The starting design was a 126-residue nanobody for which the model found no convincing position on its target, a putative redox protein and regulator of disulfide bond formation from Hyphomicrobiales.

Target: MNFDAELDTLGLQCPLPVLKARKRLGEMPAGAVLCLVSDDPLSAIDVPFFCSEAGHELLSSVTEGSAISFLIRKRP

Starting nanobody: EVQLVESGGGVVQPGGSLRLSCAASGFTLSEYIMYWYRQAAGIERELIASIIPDGRTRYVKSVKGRFTISRDNSENTMYLQMNSLRAEDTGLYYCAKTQEPFDSKEIDLTRENLYWGQGTLVTVSS

Predicted complex (target, then binder):
């Protein structure tokens, strides 16, 4: 799936992946897609909560080893 | 056969408390990401709380500090303790699980891929 920006947060712990994702999405136009990469297991619940609270759409999540790649579409 | 059965809903006054239960069968609850959602009339289901296998939890801002998710692995049951209830907490409460265990090589965390219980109604009114 295509994305417009990638944000690598490997090695960062909660709350940093979501805080960084919030900032990057704030700089992107509505409908743009961010690929967020995290290896903190808590991201598996932090990221869906962030999307739900902010109104963004979680398009997919894919696990590779210890890392999860999230595709997040910025709200209209 | 996988089942999630919610119970414990009812009518309560504002400021009151309820404890919801989600009894699971057909799988080991502690191996999955488990969720509580709620649905007010005319609104999409809202994610309110979750717990991962190592016991860490998250809550939506509107319930943080008032609601507590927990589980009893020996009874294969998840709970939601709801305190300081408000009229806006009224709704149908669902437990849900990911289709795949937390340690799966591929896990779909989207709402569309969740397995849902049938729901238990919570009404907060005077």
């Amino acid at each position: 799936m295509n994305f417009d920006a990638e944000l690598d947060t490997l090695g960062l712990q909660c709350p940093l992946p979501v805080l960084k994702a919030r900032k990057r999405l704030g700089e992107m136009p509505a409908g743009a897609v961010l690929c967020l990469v995290s290896d903190d297991p808590l991201s598996a619940i932090d990221v869906p909560f962030f999307c739900s609270e902010a109104g963004h759409e979680l398009l997919s999540s894919v696990t590779e080893g210890s890392a999860i790649s999230f595709l997040i579409r910025k709200r209209p | 056969e996988v089942q999630l059965v919610e119970s414990g809903g009812g009518v309560v006054q504002p400021g009151g408390s309820l404890r919801l239960s989600c009894a699971a069968s057909g799988f080991t609850l502690s191996e999955y990401i488990m969720y509580w959602y709620r649905q007010a009339a005319g609104i999409e289901r809202e994610l309110i709380a979750s717990i991962i296998p190592d016991g860490r939890t998250r809550y939506v801002k509107s319930v943080k500090g008032r609601f507590t998710i927990s589980r009893d692995n020996s009874e294969n049951t998840m709970y939601l303790q709801m305190n300081s209830l408000r009229a806006e907490d009224t709704g149908l409460y669902y437990c849900a699980k990911t289709q795949e265990p937390f340690d799966s090589k591929e896990i779909d965390l989207t709402r569309e891929n969740l397995y849902w219980g049938q729901g238990t109604l919570v009404t907060v009114s005077s």

Every structure and binding outcome here was computed, and none was measured. Residues are numbered sequentially along each chain, not by an antibody scheme, and all edits were to the nanobody.

The first candidate carried Arg56Met in CDR2, where the arginine had no assignable partners because the starting pose was uncertain. It ranked worse than the start and was dropped. It had no reliable pose either, so contacts could not explain the result.

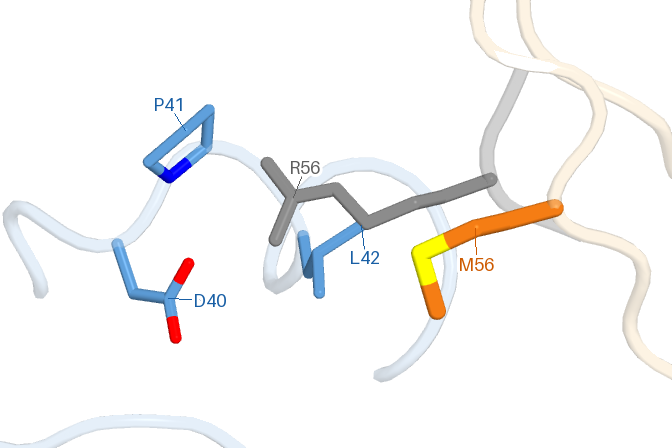
Arg56Met near target Asp40, Pro41 and Leu42, with the old side chain gray, the new one orange and target residues blue. Only one of the repeated predictions is pictured each time, with dashes for its possible hydrogen bonds; the discussion ignores those that don't recur across predictions.

Thr110Phe replaced a small polar CDR3 residue, its contacts likewise unknown, with an aromatic ring. Predicted binding was weaker, and the threonine stayed. The nanobody still had no settled position, which left the cause open.

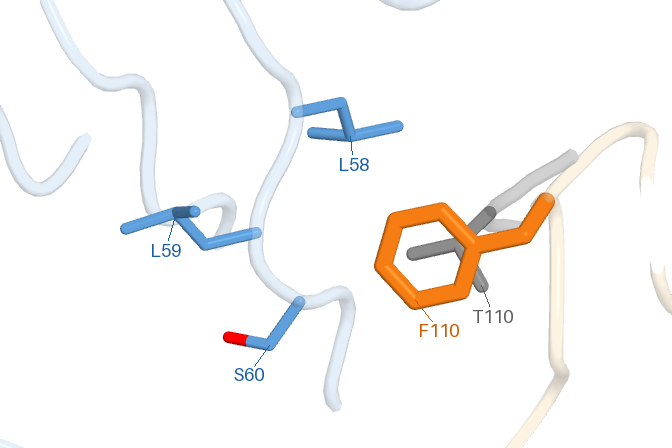
Thr110Phe beside target Leu58, Leu59 and Ser60.

Thr57Tyr put an aromatic ring in CDR2, again at a threonine with no established partners. This candidate ranked better and became the best design so far. The model now placed the nanobody on the target, with Tyr57 just grazing the target's helical Leu42 and Ile45. The ring may have helped cover that hydrophobic patch, although such light contact hardly explained the gain.

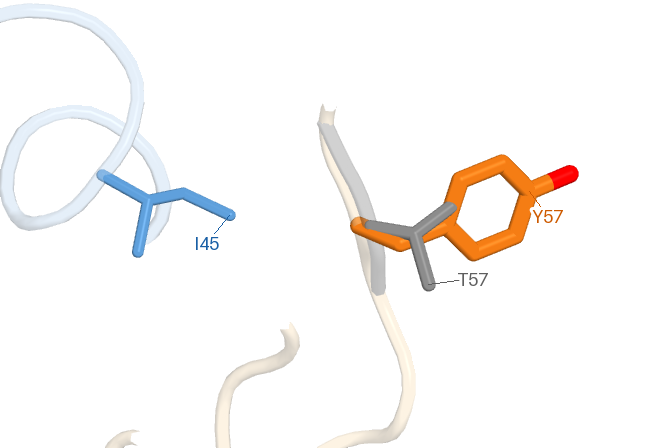
Thr57Tyr beside target Ile45.

On that background, Lys105Ser shortened a CDR3 lysine that only brushed target Thr63. Predicted binding was essentially unchanged, and the edit was not kept. Serine brushed the same residue, suggesting that the lysine's length and charge mattered little. A hydrogen bond from the backbone of binder Ile107 to target Ser61 disappeared at no evident cost.

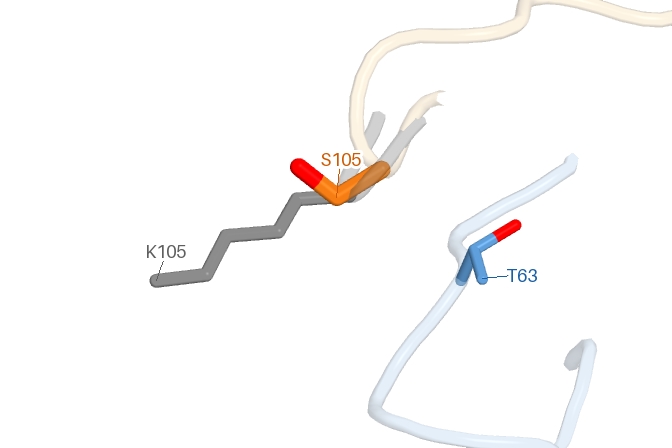
Lys105Ser beside target Thr63.

Thr110Trp enlarged the CDR3 threonine, which could now be seen resting against Leu58 in a target strand. The predicted effect was negative. Tryptophan still lay against Leu58, but other contacts shifted. Binder Lys105 gained a backbone-to-backbone hydrogen bond with target Thr63, and binder Leu109 met target Pro48 while losing its backbone bond to Ser61. Framework Val60 and Lys61 both lost their hold on target Glu53. Making room for the large ring probably disturbed the wider fit.

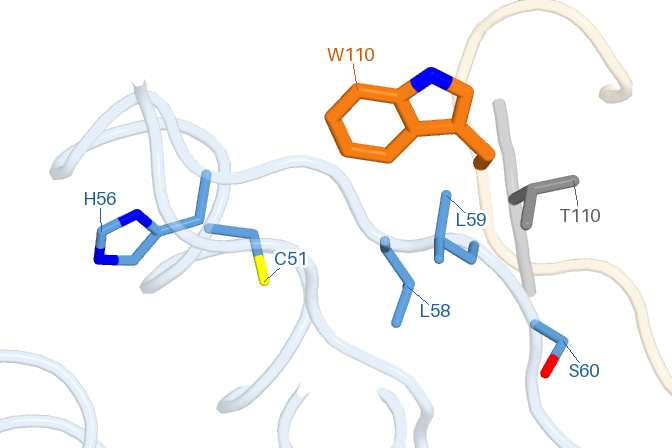
Thr110Trp among target Cys51, His56, Leu58, Leu59 and Ser60.

The next candidate combined Ile52Val, Arg58Gln and Tyr59Met in CDR2. Ile52 had sat against target Pro41, Leu42 and Ile45, while Tyr59 skimmed Phe49 and Glu53. Binder Arg58 had stretched across target Leu42, Ile45, Asp46 and Phe49, forming a salt bridge with the aspartate. The candidate ranked far worse and could no longer be placed reliably. Losing the arginine's charge was a plausible cause, but the three edits could not be separated here.

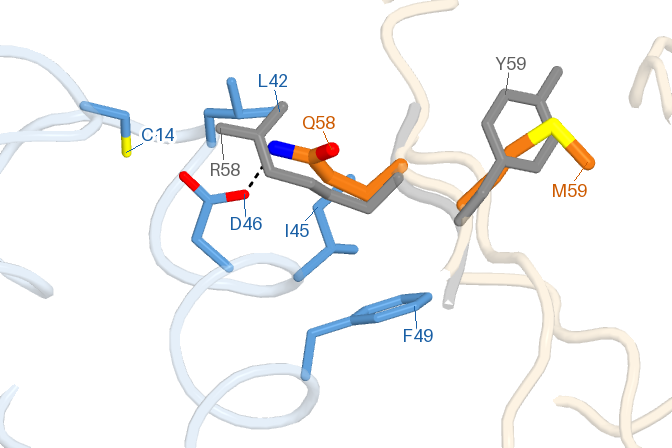
Arg58Gln and Tyr59Met near target Leu42, Ile45, Asp46 and Phe49.

Arg58Ala changed that arginine alone, cutting the partner of target Asp46 back to a methyl group. Predicted binding was far weaker, and no dependable pose remained. Arginine probably suited this site in two ways: its long aliphatic stretch covered hydrophobic helix residues, and its positive tip paired with the acid among them.

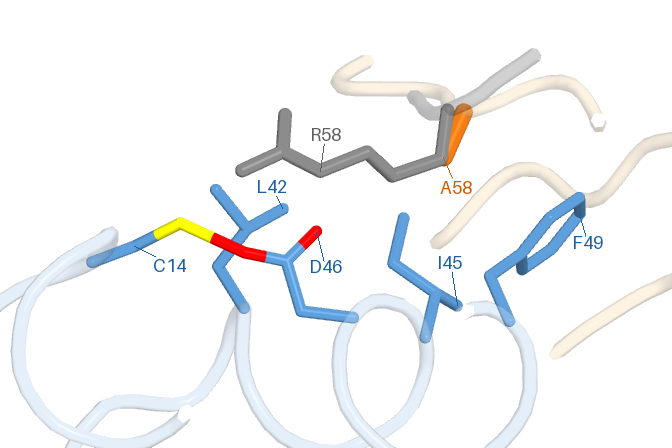
Arg58Ala near target Leu42, Ile45, Asp46 and Phe49.

Thr110Ser removed a methyl group from the CDR3 residue that leaned on target Leu58. By the model, this candidate was less likely to bind. Serine lost Leu58 and only grazed target Ser61, and the backbone bond from binder Ile107 to Ser61 went too. Since both larger and smaller residues had fared worse, threonine's compact, branched shape seemed to fit this strand.

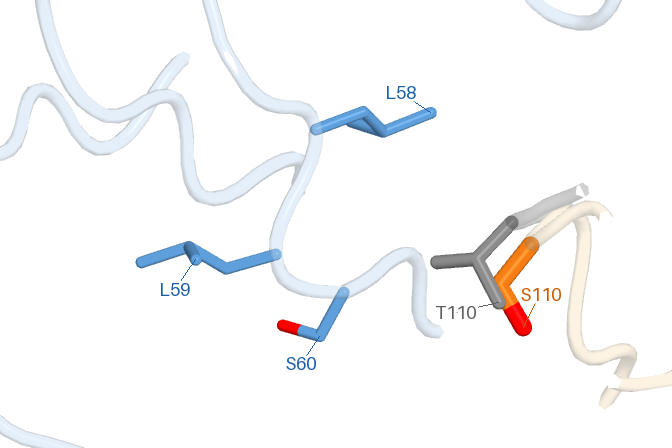
Thr110Ser beside target Leu58, Leu59 and Ser60.

Ile33Leu, Arg58Ala and Leu109Pro altered all three CDRs together. Ile33 had lightly touched target Ala44 and Ile45, and Arg58 had bridged to Asp46. Binder Leu109 had nestled against target Ala44, Ser61 and Phe70, with a backbone hydrogen bond to Ser61. The predicted effect was strongly negative, leaving no trustworthy pose. Arg58Ala had already done as much alone, so any further harm from proline, which restricts the backbone and lacks an amide hydrogen, could not be judged.

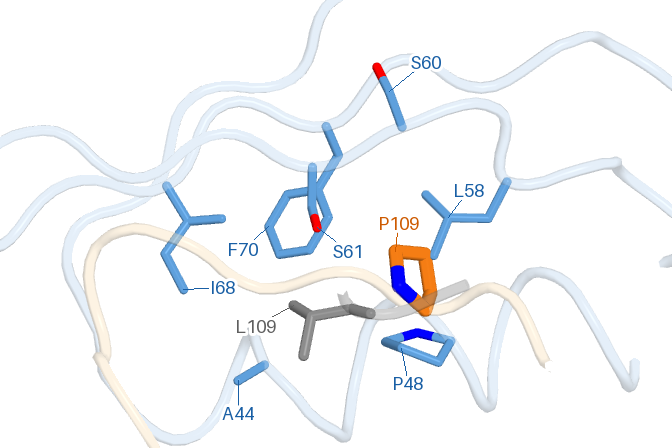
Leu109Pro among target Ala44, Ser61, Ile68 and Phe70.

Another candidate joined the reversal Tyr57Thr to Asp103Gly and Ile107Phe in CDR3. Tyr57 had grazed target Leu42 and Ile45, Asp103 had no consistent partner, and Ile107 had bonded through its backbone to target Ser61. The combination was predicted to bind worse. Thr57 brushed only Ile45, Gly103 just reached target Thr63, Phe107 kept the backbone bond, and binder Ile33 settled against target Ala44. Undoing the earlier gain may have contributed, though the pose survived without the tyrosine.

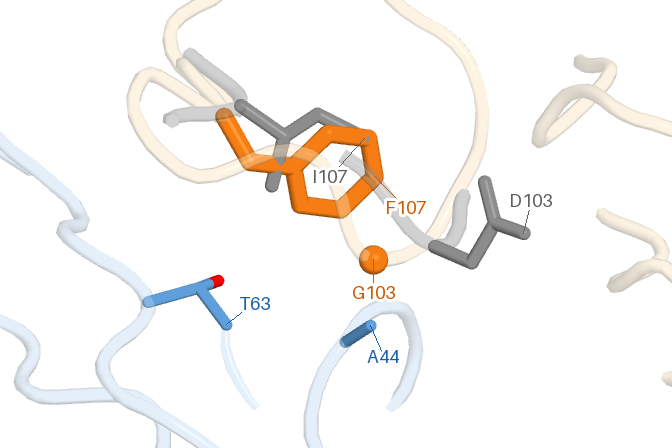
Ile107Phe and Asp103Gly near target Ala44 and Thr63.

Arg56Val, Glu106His and Asp108Tyr replaced three charged residues. Arg56 had formed a salt bridge with Asp40 in a target loop and lain against Leu42, while the two CDR3 acids skimmed target Thr63 and Ser61 respectively. The model made this candidate far less likely to bind and could not position it with confidence. The arginine was the likeliest cause, having made the most substantial contacts, but its edit was not isolated.

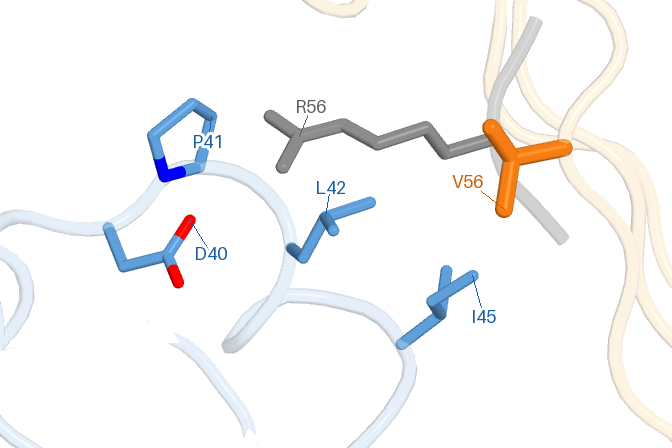
Arg56Val near target Asp40, Pro41, Leu42 and Ile45.

Arg56Phe came with Tyr59Arg and Ile107Tyr. In that order, the old residues had supplied the salt bridge to target Asp40, faint contact with Phe49 and Glu53, and a backbone bond to Ser61. The candidate ranked far worse, with no settled pose, so the Thr57Tyr design remained the best so far. Every candidate lacking Arg56 had lost ground, consistent with a preference for positive charge beside Asp40, although the other edits may have shared the blame.

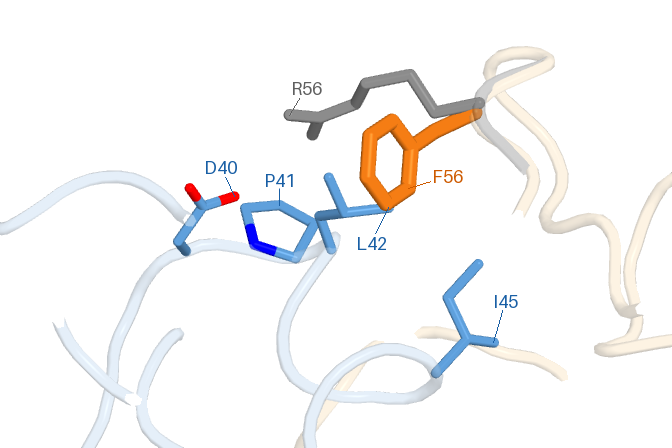
Arg56Phe near target Asp40, Pro41, Leu42 and Ile45.

Ile107Leu moved the side-chain branch of the CDR3 residue whose backbone bonded to target Ser61. Predicted binding was stronger, and the edit was carried forward with Thr57Tyr. Leu107 only brushed target Ser61 and Thr63, without that bond, but binder Thr110 gained contact with target Ser60. Branching farther from the backbone may have let the loop lie more comfortably along the strand.

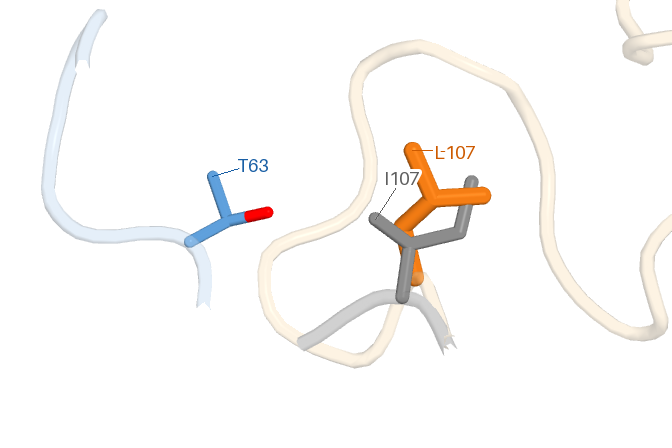
Ile107Leu beside target Thr63.

Leu107Ile, Thr110Ser and Leu114Pro were then made together in CDR3. Leu107 had brushed target Ser61 and Thr63, Thr110 had rested on Leu58 and Ser60, and Leu114 had no lasting target contact. This candidate was predicted to bind far worse. Yet Ser110 lay against target Leu58, Leu59 and Ser60 and hydrogen-bonded to the backbone of the latter two, while binder Val60 gained target Phe49. Binder Leu109, however, lost target Ile68 and Phe70. That hydrophobic packing may have mattered more than the new bonds, though no single edit could be blamed.

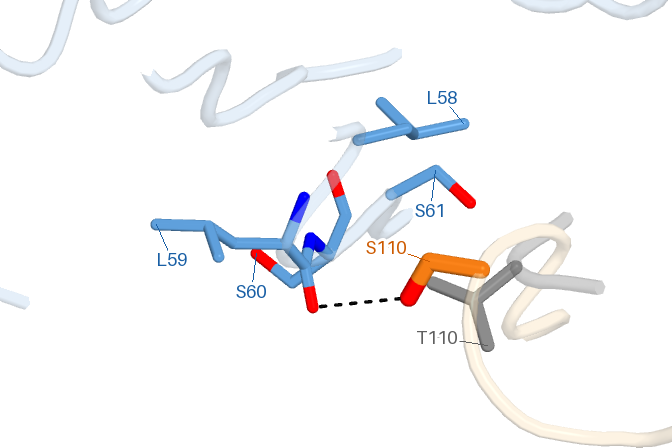
Thr110Ser beside target Leu58, Leu59, Ser60 and Ser61.

Ile52Leu in CDR2 accompanied Asp103Tyr and Asp108Ser in CDR3. Ile52 had pressed against target Leu42 and Ile45, Asp103 had no regular partner, and Asp108 had grazed target Ser61. The predicted effect was positive, and all three edits joined the best design so far. Leu52 and Ser108 kept their predecessors' partners and Tyr103 found no steady one, so contacts did not explain the gain. A better leucine fit or the removal of two negative charges might have helped.

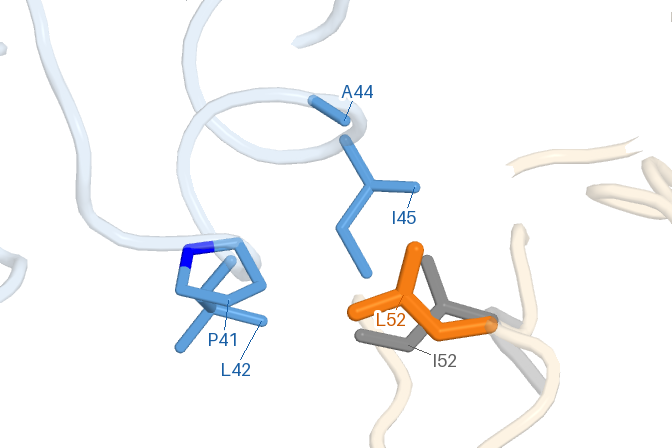
Ile52Leu near target Pro41, Leu42, Ala44 and Ile45.

Arg58Gly removed the CDR2 side chain that still spanned target Leu42, Ile45 and Phe49 and paired with Asp46. The candidate ranked far worse and was discarded. As with alanine, the pose became uncertain, which suggested that the gains elsewhere could not replace the arginine's packing and charge.

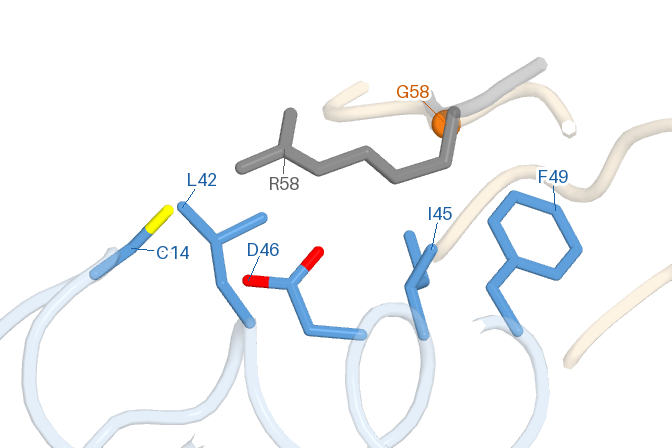
Arg58Gly near target Leu42, Ile45, Asp46 and Phe49.

The best design overall carried Ile52Leu, Thr57Tyr, Asp103Tyr, Ile107Leu and Asp108Ser. It ranked far better than the start and had a confidently predicted interface.

Final nanobody: EVQLVESGGGVVQPGGSLRLSCAASGFTLSEYIMYWYRQAAGIERELIASILPDGRYRYVKSVKGRFTISRDNSENTMYLQMNSLRAEDTGLYYCAKTQEPFYSKELSLTRENLYWGQGTLVTVSS

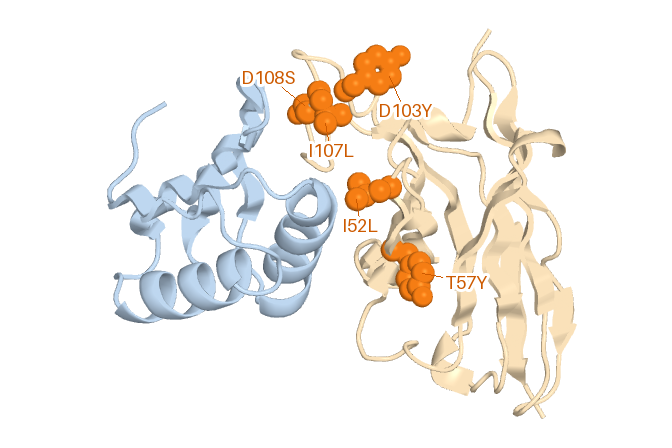
The final complex, with the target pale blue, the nanobody pale orange and side chains that differ from the start as orange spheres.

The predictions favored a binder that covered the target's helical patch with CDR2 and its neighboring strands with CDR3. In CDR2, they favored arginines at 56 and 58 for target Asp40 and Asp46, with the clearest evidence for Arg58. Alongside these, an aliphatic residue at 52 covered target Leu42 and Ile45, binder Ser50 met Ile45, and tyrosine was preferred at 57. In CDR3, Leu109 filled the space among target Ala44, Ile68 and Phe70 while bonding through its backbone to Ser61. Threonine was preferred at 110, against target Leu58 and Ser60, and leucine at 107. Other contacts were never edited: binder Phe102 on target Pro41 and Ala44, framework Leu47 on target Phe49, and framework Val60 and Lys61 on target Glu53.

The model disfavored replacing either arginine, putting an aromatic residue or serine at 110, and the combinations that put proline in CDR3. Its gains came from conservative swaps and edits at the margins of the interface, with both salt bridges and the hydrophobic packing left intact.